Side-chain requirements of a minibinder for a helical surface of TPLATE

The site considered here, on the protein TPLATE from Pentapetalae, places aliphatic and aromatic side chains beside amides and charged groups. A binder must therefore shield nonpolar surface from water without burying polar atoms that lack a partner. The effects on binding described below are estimated from modeled structures, and neither the structures nor the effects have been tested experimentally.

The target sequence is: MDILFAQIQADLRSNDALRQSGALLQALQQSAAGRDISVIAKSAVEEIVASPASAVSKKLAFDLIRSTRLTADLWETVCTGIRNDLDFPDPDVTAAAVSILAAIPSYRLGKLINDCNKEISACFDSASDNLRFSITETLGCILARRSRDIV

The starting design, a helical minibinder of 93 residues, is: DIKEIIDQIHKLVNEFMDSESDSEDSLSILFFRAGYLKVEMKDEPIDKEKLKSYAKEFKSDIDAIMASVDDEEKKEFKKKVKDLLDKLEKELN

In silico complex, binder last:
């Protein structure tokens, strides 16, 4: 399957929005089929999340990240790059970005909140029903995971 | 006014986090608690029972997180937020 993954990675690096979104959709299909897409997730983080990209590609990249286990280094790249996605013009992109906050490891989430508290706070007041729903669901997940060490 | 009280809580928490140069991961929980109140107050109609439950959980969390603070600014923050949460609970009854 190296040829298919090589094609997906080439499309992600193309700077062509249709090729990028098509590649992300193929990667999601491979993940749904039970394939390990870790190498593709690395490329999606580098080329889409941490870079300018279309709204469609951003939404698909965040879906891929939620379905994939990331390394600590990749989580750092996501957290460093996600700020622009938390204030994206299309609130459906923002909603997808917000949804991954529950997947961020606890050791990194606090720093992200400090760095991006204004962007996240704006989500609480969003006129978008989808974004308010997304942040409500995400906060519920985070609070359910809270550490005993707080007590 | 329920919404006014929640907006004040959210404002205090945000201001406190902005002023803390080395915020602990546990303080992010207070940020999320204030956010959760703010999202829930936008429901029509407002679900008063959910808000009561969240206010109680918020008070429990702030007591646990800031149990042994000795800094006057942190003590003032803790007291202000708890006073507003008490007000909120009264308005919800």
């Amino acid at each position: 399957m190296d040829i298919l993954f090589a094609q997906i990675q080439a499309d992600l690096r193309s700077n062509d929005a249709l090729r990028q979104s098509g590649a992300l959709l193929q990667a999601l299909q491979q993940s749904a089929a039970g394939r390990d897409i870790s190498v593709i997730a690395k490329s999606a983080v580098e080329e889409i999340v941490a870079s300018p990209a279309s709204a469609v590609s951003k939404k698909l990249a965040f879906d891929l990240i939620r379905s994939t286990r990331l390394t600590a280094d990749l989580w750092e790249t996501v957290c460093t790059g996600i700020r622009n996605d938390l204030d994206f013009p299309d609130p459906d992109v923002t909603a997808a970005a917000v949804s991954i906050l529950a997947a961020i490891p606890s050791y990194r989430l606090g720093k992200l909140i400090n760095d991006c508290n204004k962007e996240i706070s704006a989500c609480f007041d969003s006129a978008s029903d989808n974004l308010r729903f997304s942040i409500t669901e995400t906060l519920g997940c985070i609070l359910a995971r809270r550490s005993r060490d707080i007590v | 006014d329920i919404k006014e009280i929640i907006d004040q809580i959210h404002k205090l928490v945000n201001e406190f986090m902005d002023s803390e140069s080395d915020s602990e991961d546990s303080l992010s929980i207070l940020f999320f608690r204030a956010g959760y109140l703010k999202v829930e107050m936008k429901d029509e109609p407002i679900d008063k029972e959910k808000l009561k439950s969240y206010a109680k959980e918020f008070k429990s969390d702030i007591d646990a997180i800031m149990a042994s603070v000795d800094d006057e600014e942190k003590k003032e923050f803790k007291k202000k937020v708890k006073d507003l949460l008490d007000k909120l609970e009264k308005e919800l009854n």

Each design is made from, and compared with, the incumbent, the best design so far. All mutations are in the binder.

(1) Predicted binding after F31L is worse than that of the incumbent. Phe31, on binder helix 2, lies against target Ile113, Asn117, Ile120 and Phe124, whereas the leucine variant cannot be placed reliably. The smaller side chain probably fails to span this patch, and Phe31 stays.

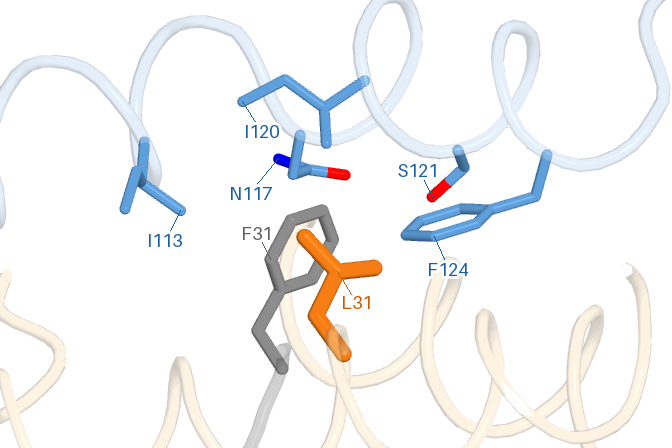
F31L beside target Ile113, Asn117, Ile120 and Phe124, with the old side chain in gray, the new one in orange and target residues in blue. Each close-up shows one of several predicted models, with close polar atoms joined by dashes; the text goes by what most predictions agree on, which may be fewer bonds.

(2) The F32M variant's modeled engagement with the target likely remains steady. Phe32, on binder helix 2, meets target Leu109, Ile113, Leu139 and Ile142; methionine exchanges Leu109 for Leu143. Binder Tyr36 gains target Gly140, but hydrogen bonds to target Ser121 and Asn117 disappear. These changes may cancel, and the incumbent stands.

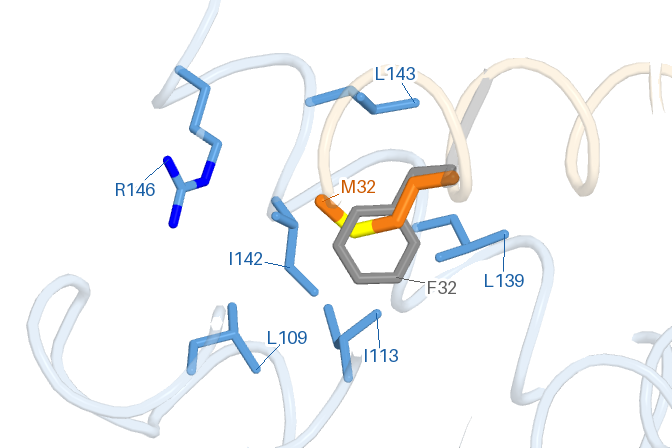
F32M among target Leu109, Ile113, Leu139, Ile142 and Leu143.

(3) Given R33W, predicted binding rises. Both side chains rest on target Leu143 from helix 2, but in the variant binder Glu57 forms a salt bridge with target Arg146, which binder Asp61 also contacts. The indole plausibly covers the leucine better, while removing a positive charge may ease the approach of Arg146. R33W is carried forward.

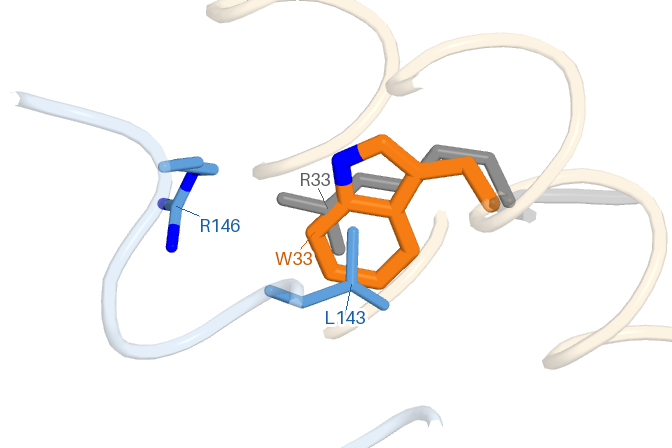
R33W beside target Leu143 and Arg146.

(4) Once F31V is made, the binder is expected to grip the target far more loosely than the incumbent does. Without the ring that reaches from target Ile113 to Phe124, no dependable binding arrangement emerges. Valine is shorter than leucine and less suited to a helix, which may explain the larger penalty. The mutation is discarded.

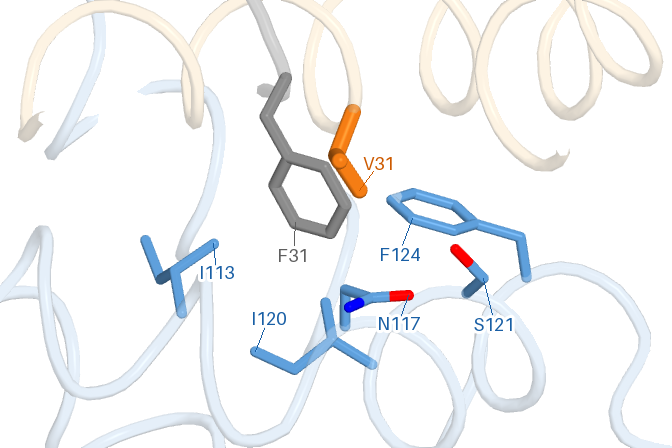
F31V facing target Ile113, Asn117, Ile120 and Phe124.

(5) All told, the E20D/S23Q/K42F variant is predicted to bind much as the incumbent does. In the binder's loop, position 20 loses a marginal contact with target Asn114, while Gln23 preserves serine's hydrogen bond to it. On helix 2, Phe42 gives up lysine's salt bridge to target Asp125 but lies against that residue and target Arg132. The individual effects cannot be separated, and none of the mutations is kept.

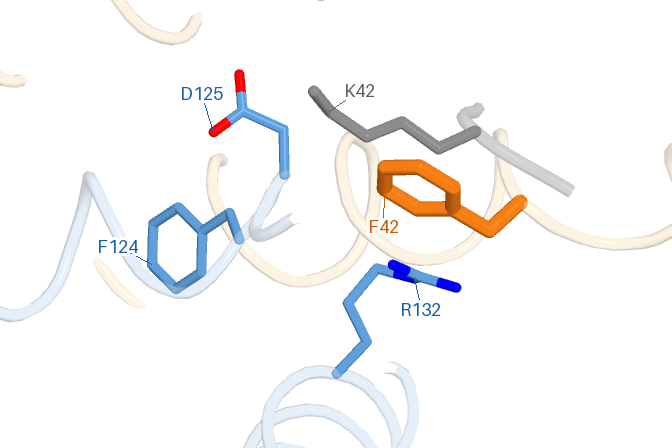
K42F near target Phe124, Asp125 and Arg132.

(6) G35V is likely a large setback for computed binding. Gly35, on binder helix 2, only grazes target Phe124 and Leu139, and the valine variant finds no convincing placement. The helix presumably passes too close to the target here to admit a branched side chain, so glycine remains.

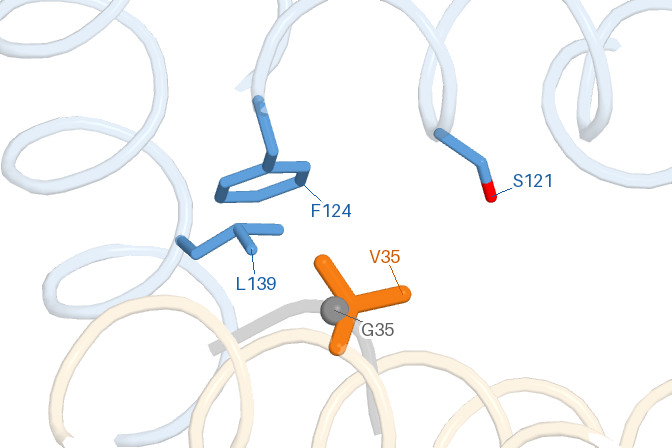
G35V beside target Ser121, Phe124 and Leu139.

(7) Predicted binding after D18N is on par with that of the incumbent. Acid and amide both hydrogen-bond from helix 1 to target Asn117, suggesting that the charge is dispensable. Added contacts with target Ile150 and Arg146 bring no evident benefit, and Asp18 is retained.

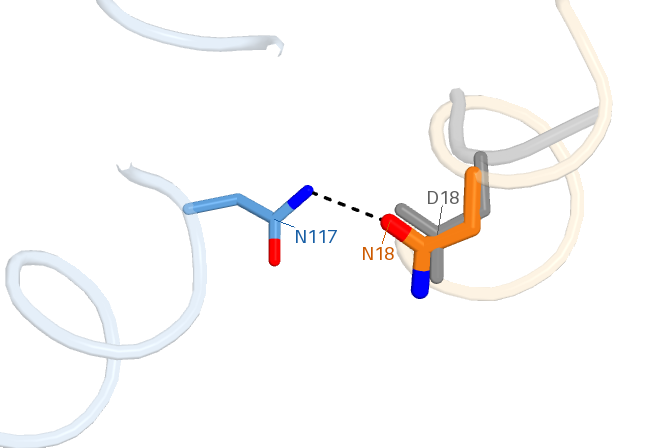
D18N next to target Asn117.

(8) The K42N variant's engagement with the target is predicted to hold steady. The salt bridge to target Asp125 gives way to a hydrogen bond with the backbone of target Phe124, and binder Ile29 gains target Ile150. One polar interaction may substitute for the other, or the bridge may contribute little. The incumbent is unchanged.

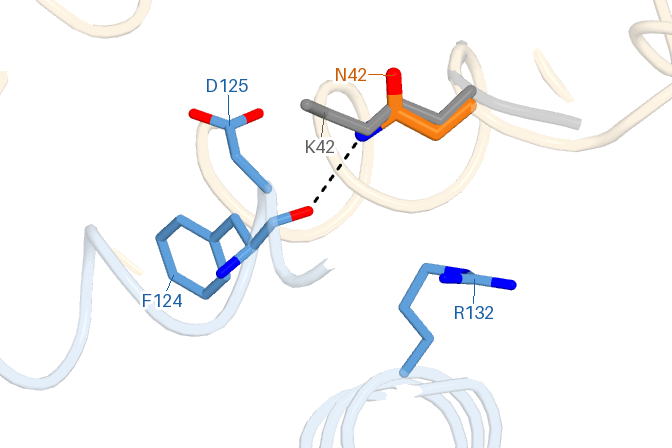
K42N near target Phe124, Asp125 and Arg132.

(9) With N14K/S26D/Y36L, computed binding rises. On helix 1, Lys14 trades asparagine's hydrogen bond to target Ser121 for one to Asn117 and also touches target Lys118. On helix 2, Asp26 makes no lasting contact, while Leu36 keeps target Leu139 and Leu143 and exchanges Gly140 for Thr136. Binder Asp25 gains a hydrogen bond to the backbone of target Gly110, and binder Ile29 reaches Leu143. Leucine may suit this largely aliphatic surface, but no single mutation can be credited. All three are carried forward.

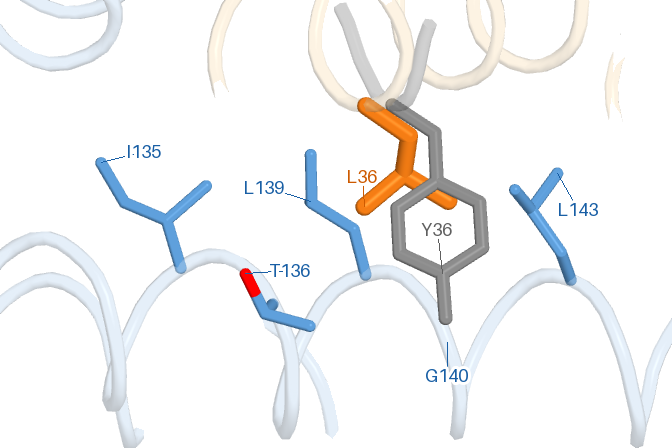
Y36L among target Thr136, Leu139, Gly140 and Leu143.

(10) Once I29L is made, the modeled grip is far looser than the incumbent's. Leu29, on helix 2, keeps isoleucine's contacts with target Leu143 and Arg146 and adds Ile150, so local contacts do not explain the result. Farther away, binder His10 loses its hydrogen bond to target Ser121, and binder Asp43 its salt bridge to target Arg132, perhaps because the altered branching shifts the binder. Ile29 stays.

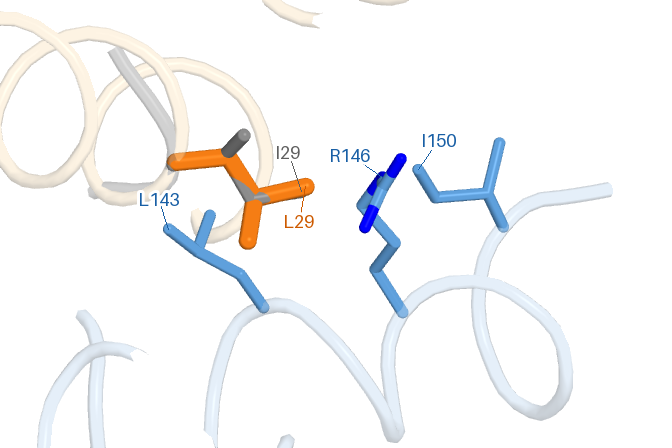
I29L beside target Leu143, Arg146 and Ile150.

(11) Overall, the H10P variant is predicted to bind much more weakly. His10, on binder helix 1, hydrogen-bonds to target Ser121 and leans on Phe124; proline does neither. Hydrogen bonds to target Asn117 and Gly110 also go, although new contacts form with Ile135 and Asp125. Lacking a backbone amide hydrogen, proline probably distorts the helix as well. It is not adopted.

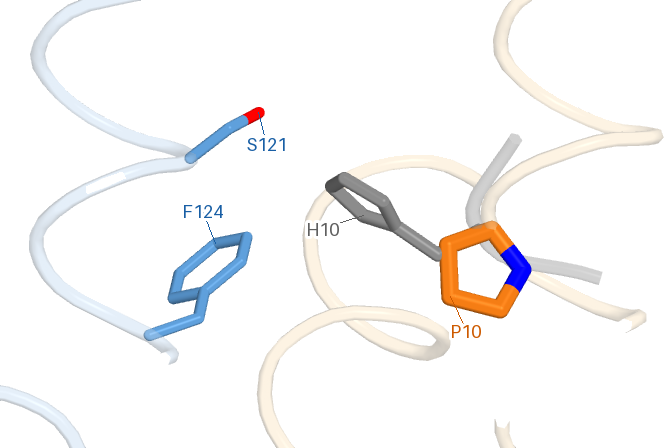
H10P opposite target Ser121 and Phe124.

(12) K14P/M17Q/K42Y is likely a major setback for predicted affinity. Pro14 loses lysine's hydrogen bond to target Asn117, Gln17 on helix 1 stays at the fringe of the interface, and Tyr42 replaces the salt bridge to target Asp125 with a hydrogen bond. Polar links to target Ser121 and Arg132 also break. A proline within helix 1 is the most plausible cause, though its effect is not isolated. The incumbent stands.

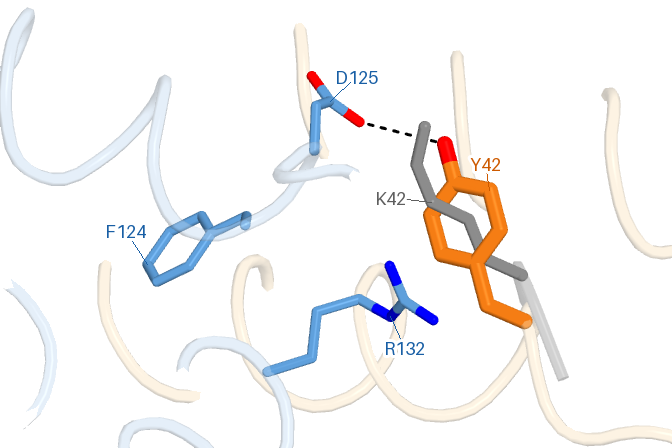
K42Y near target Phe124, Asp125 and Arg132.

(13) Predicted binding after F32M, now made in a different background, is better than that of the incumbent. Met32 gives up target Leu109 but keeps Ile113, Leu139, Ile142 and Leu143. Binder Met17, Phe31 and Val39 gain target Asn114, Ser121 and Ile135 respectively, while the hydrogen bond to target Gly110 is lost. The mutation is neutral in design 2, so its value appears to depend on context; flexible methionine may let the helix settle more closely once Trp33 and Leu36 are nearby. F32M is carried forward.

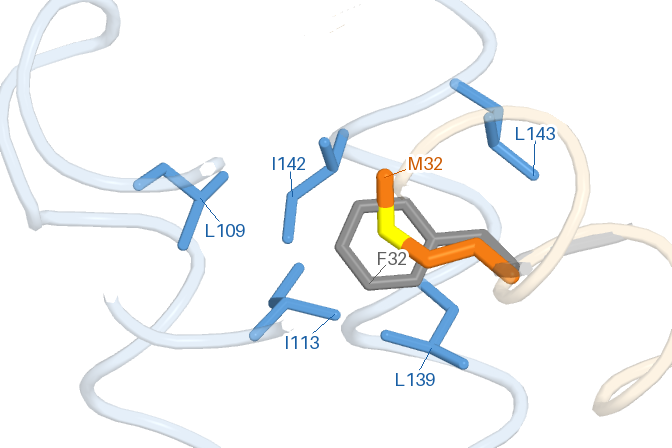
F32M among target Leu109, Ile113, Leu139, Ile142 and Leu143.

(14) Given S23A, predicted binding stays level. Neither serine nor alanine at this loop position holds a persistent target contact in this background, which probably explains the indifference. Binder Glu24 newly touches target Lys111 to no apparent effect, and Ser23 is kept.

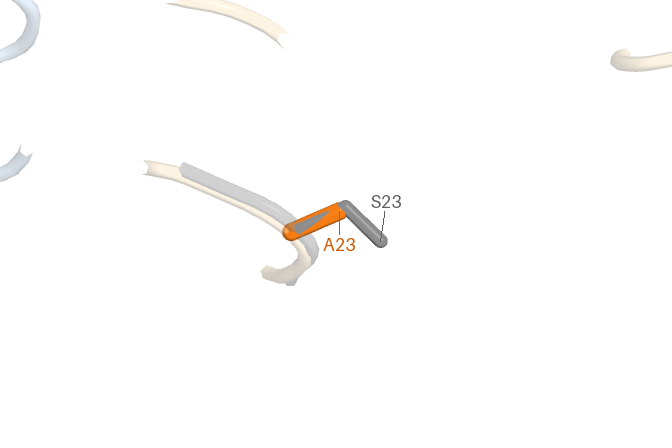
S23A in the binder, with no target residue near enough to be drawn.

(15) Once H10Y is made, the binder is expected to hold the target more loosely than the incumbent does. Tyrosine reproduces histidine's hydrogen bond to target Ser121 and its contact with Phe124. However, binder Asp18 loses its bond to target Asn117, and binder Val39 leaves target Ile135. The larger ring may displace the binder slightly, and His10 remains.

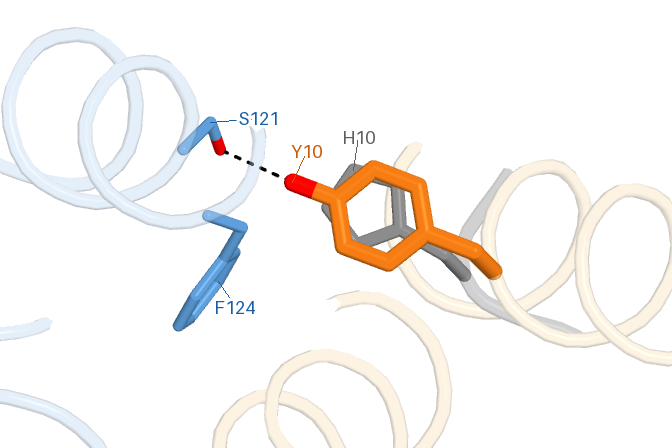
H10Y opposite target Ser121 and Phe124.

(16) All told, the S28I variant binds more weakly in the prediction. Ser28, on binder helix 2, contacts target Ile113, and isoleucine extends to Gly110 and Asn114 as well. Yet binder Asp18 loses its hydrogen bond to target Asn117, and binder Phe31 parts from target Ser121. The added bulk may wedge the surfaces apart, and the mutation is dropped.

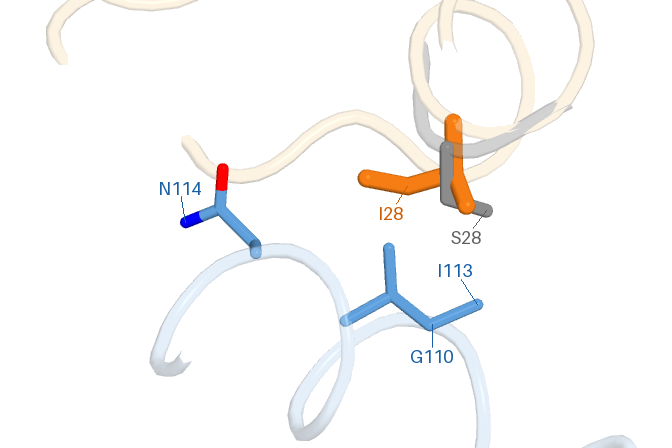
S28I beside target Gly110, Ile113 and Asn114.

The best design overall is design 13, which carries N14K/S26D/F32M/R33W/Y36L. Its interface is modeled with confidence, and its predicted binding is far better than that of the starting design.

Its sequence is: DIKEIIDQIHKLVKEFMDSESDSEDDLSILFMWAGLLKVEMKDEPIDKEKLKSYAKEFKSDIDAIMASVDDEEKKEFKKKVKDLLDKLEKELN

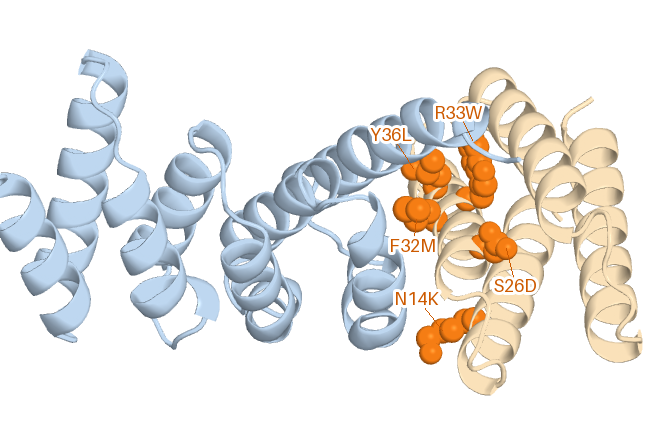
The final complex, with the target in pale blue, the binder in pale orange and side chains that differ from the start as orange spheres.

The predictions favor an interface carried by a hydrophobic face of binder helix 2. They prefer phenylalanine to smaller aliphatic residues at 31, spanning target Ile113 to Phe124, and isoleucine to leucine at 29. The nonpolar patch around target Leu139 and Leu143 is best served by flexible Met32 and aromatic Trp33, alongside Leu36, which is tested only in combination. Helix 1 supplies hydrogen bonds, from His10 to target Ser121 and from Lys14 and Asp18 to target Asn117, with an amide also acceptable at 18. At the edges, binder Lys38 and Lys42 pair with target Asp125 and binder Asp61 with target Arg146, although position 42, like loop position 23, tolerates change. The models argue against proline in helix 1, a larger ring at 10, and bulky branched residues in place of Ser28 or Gly35.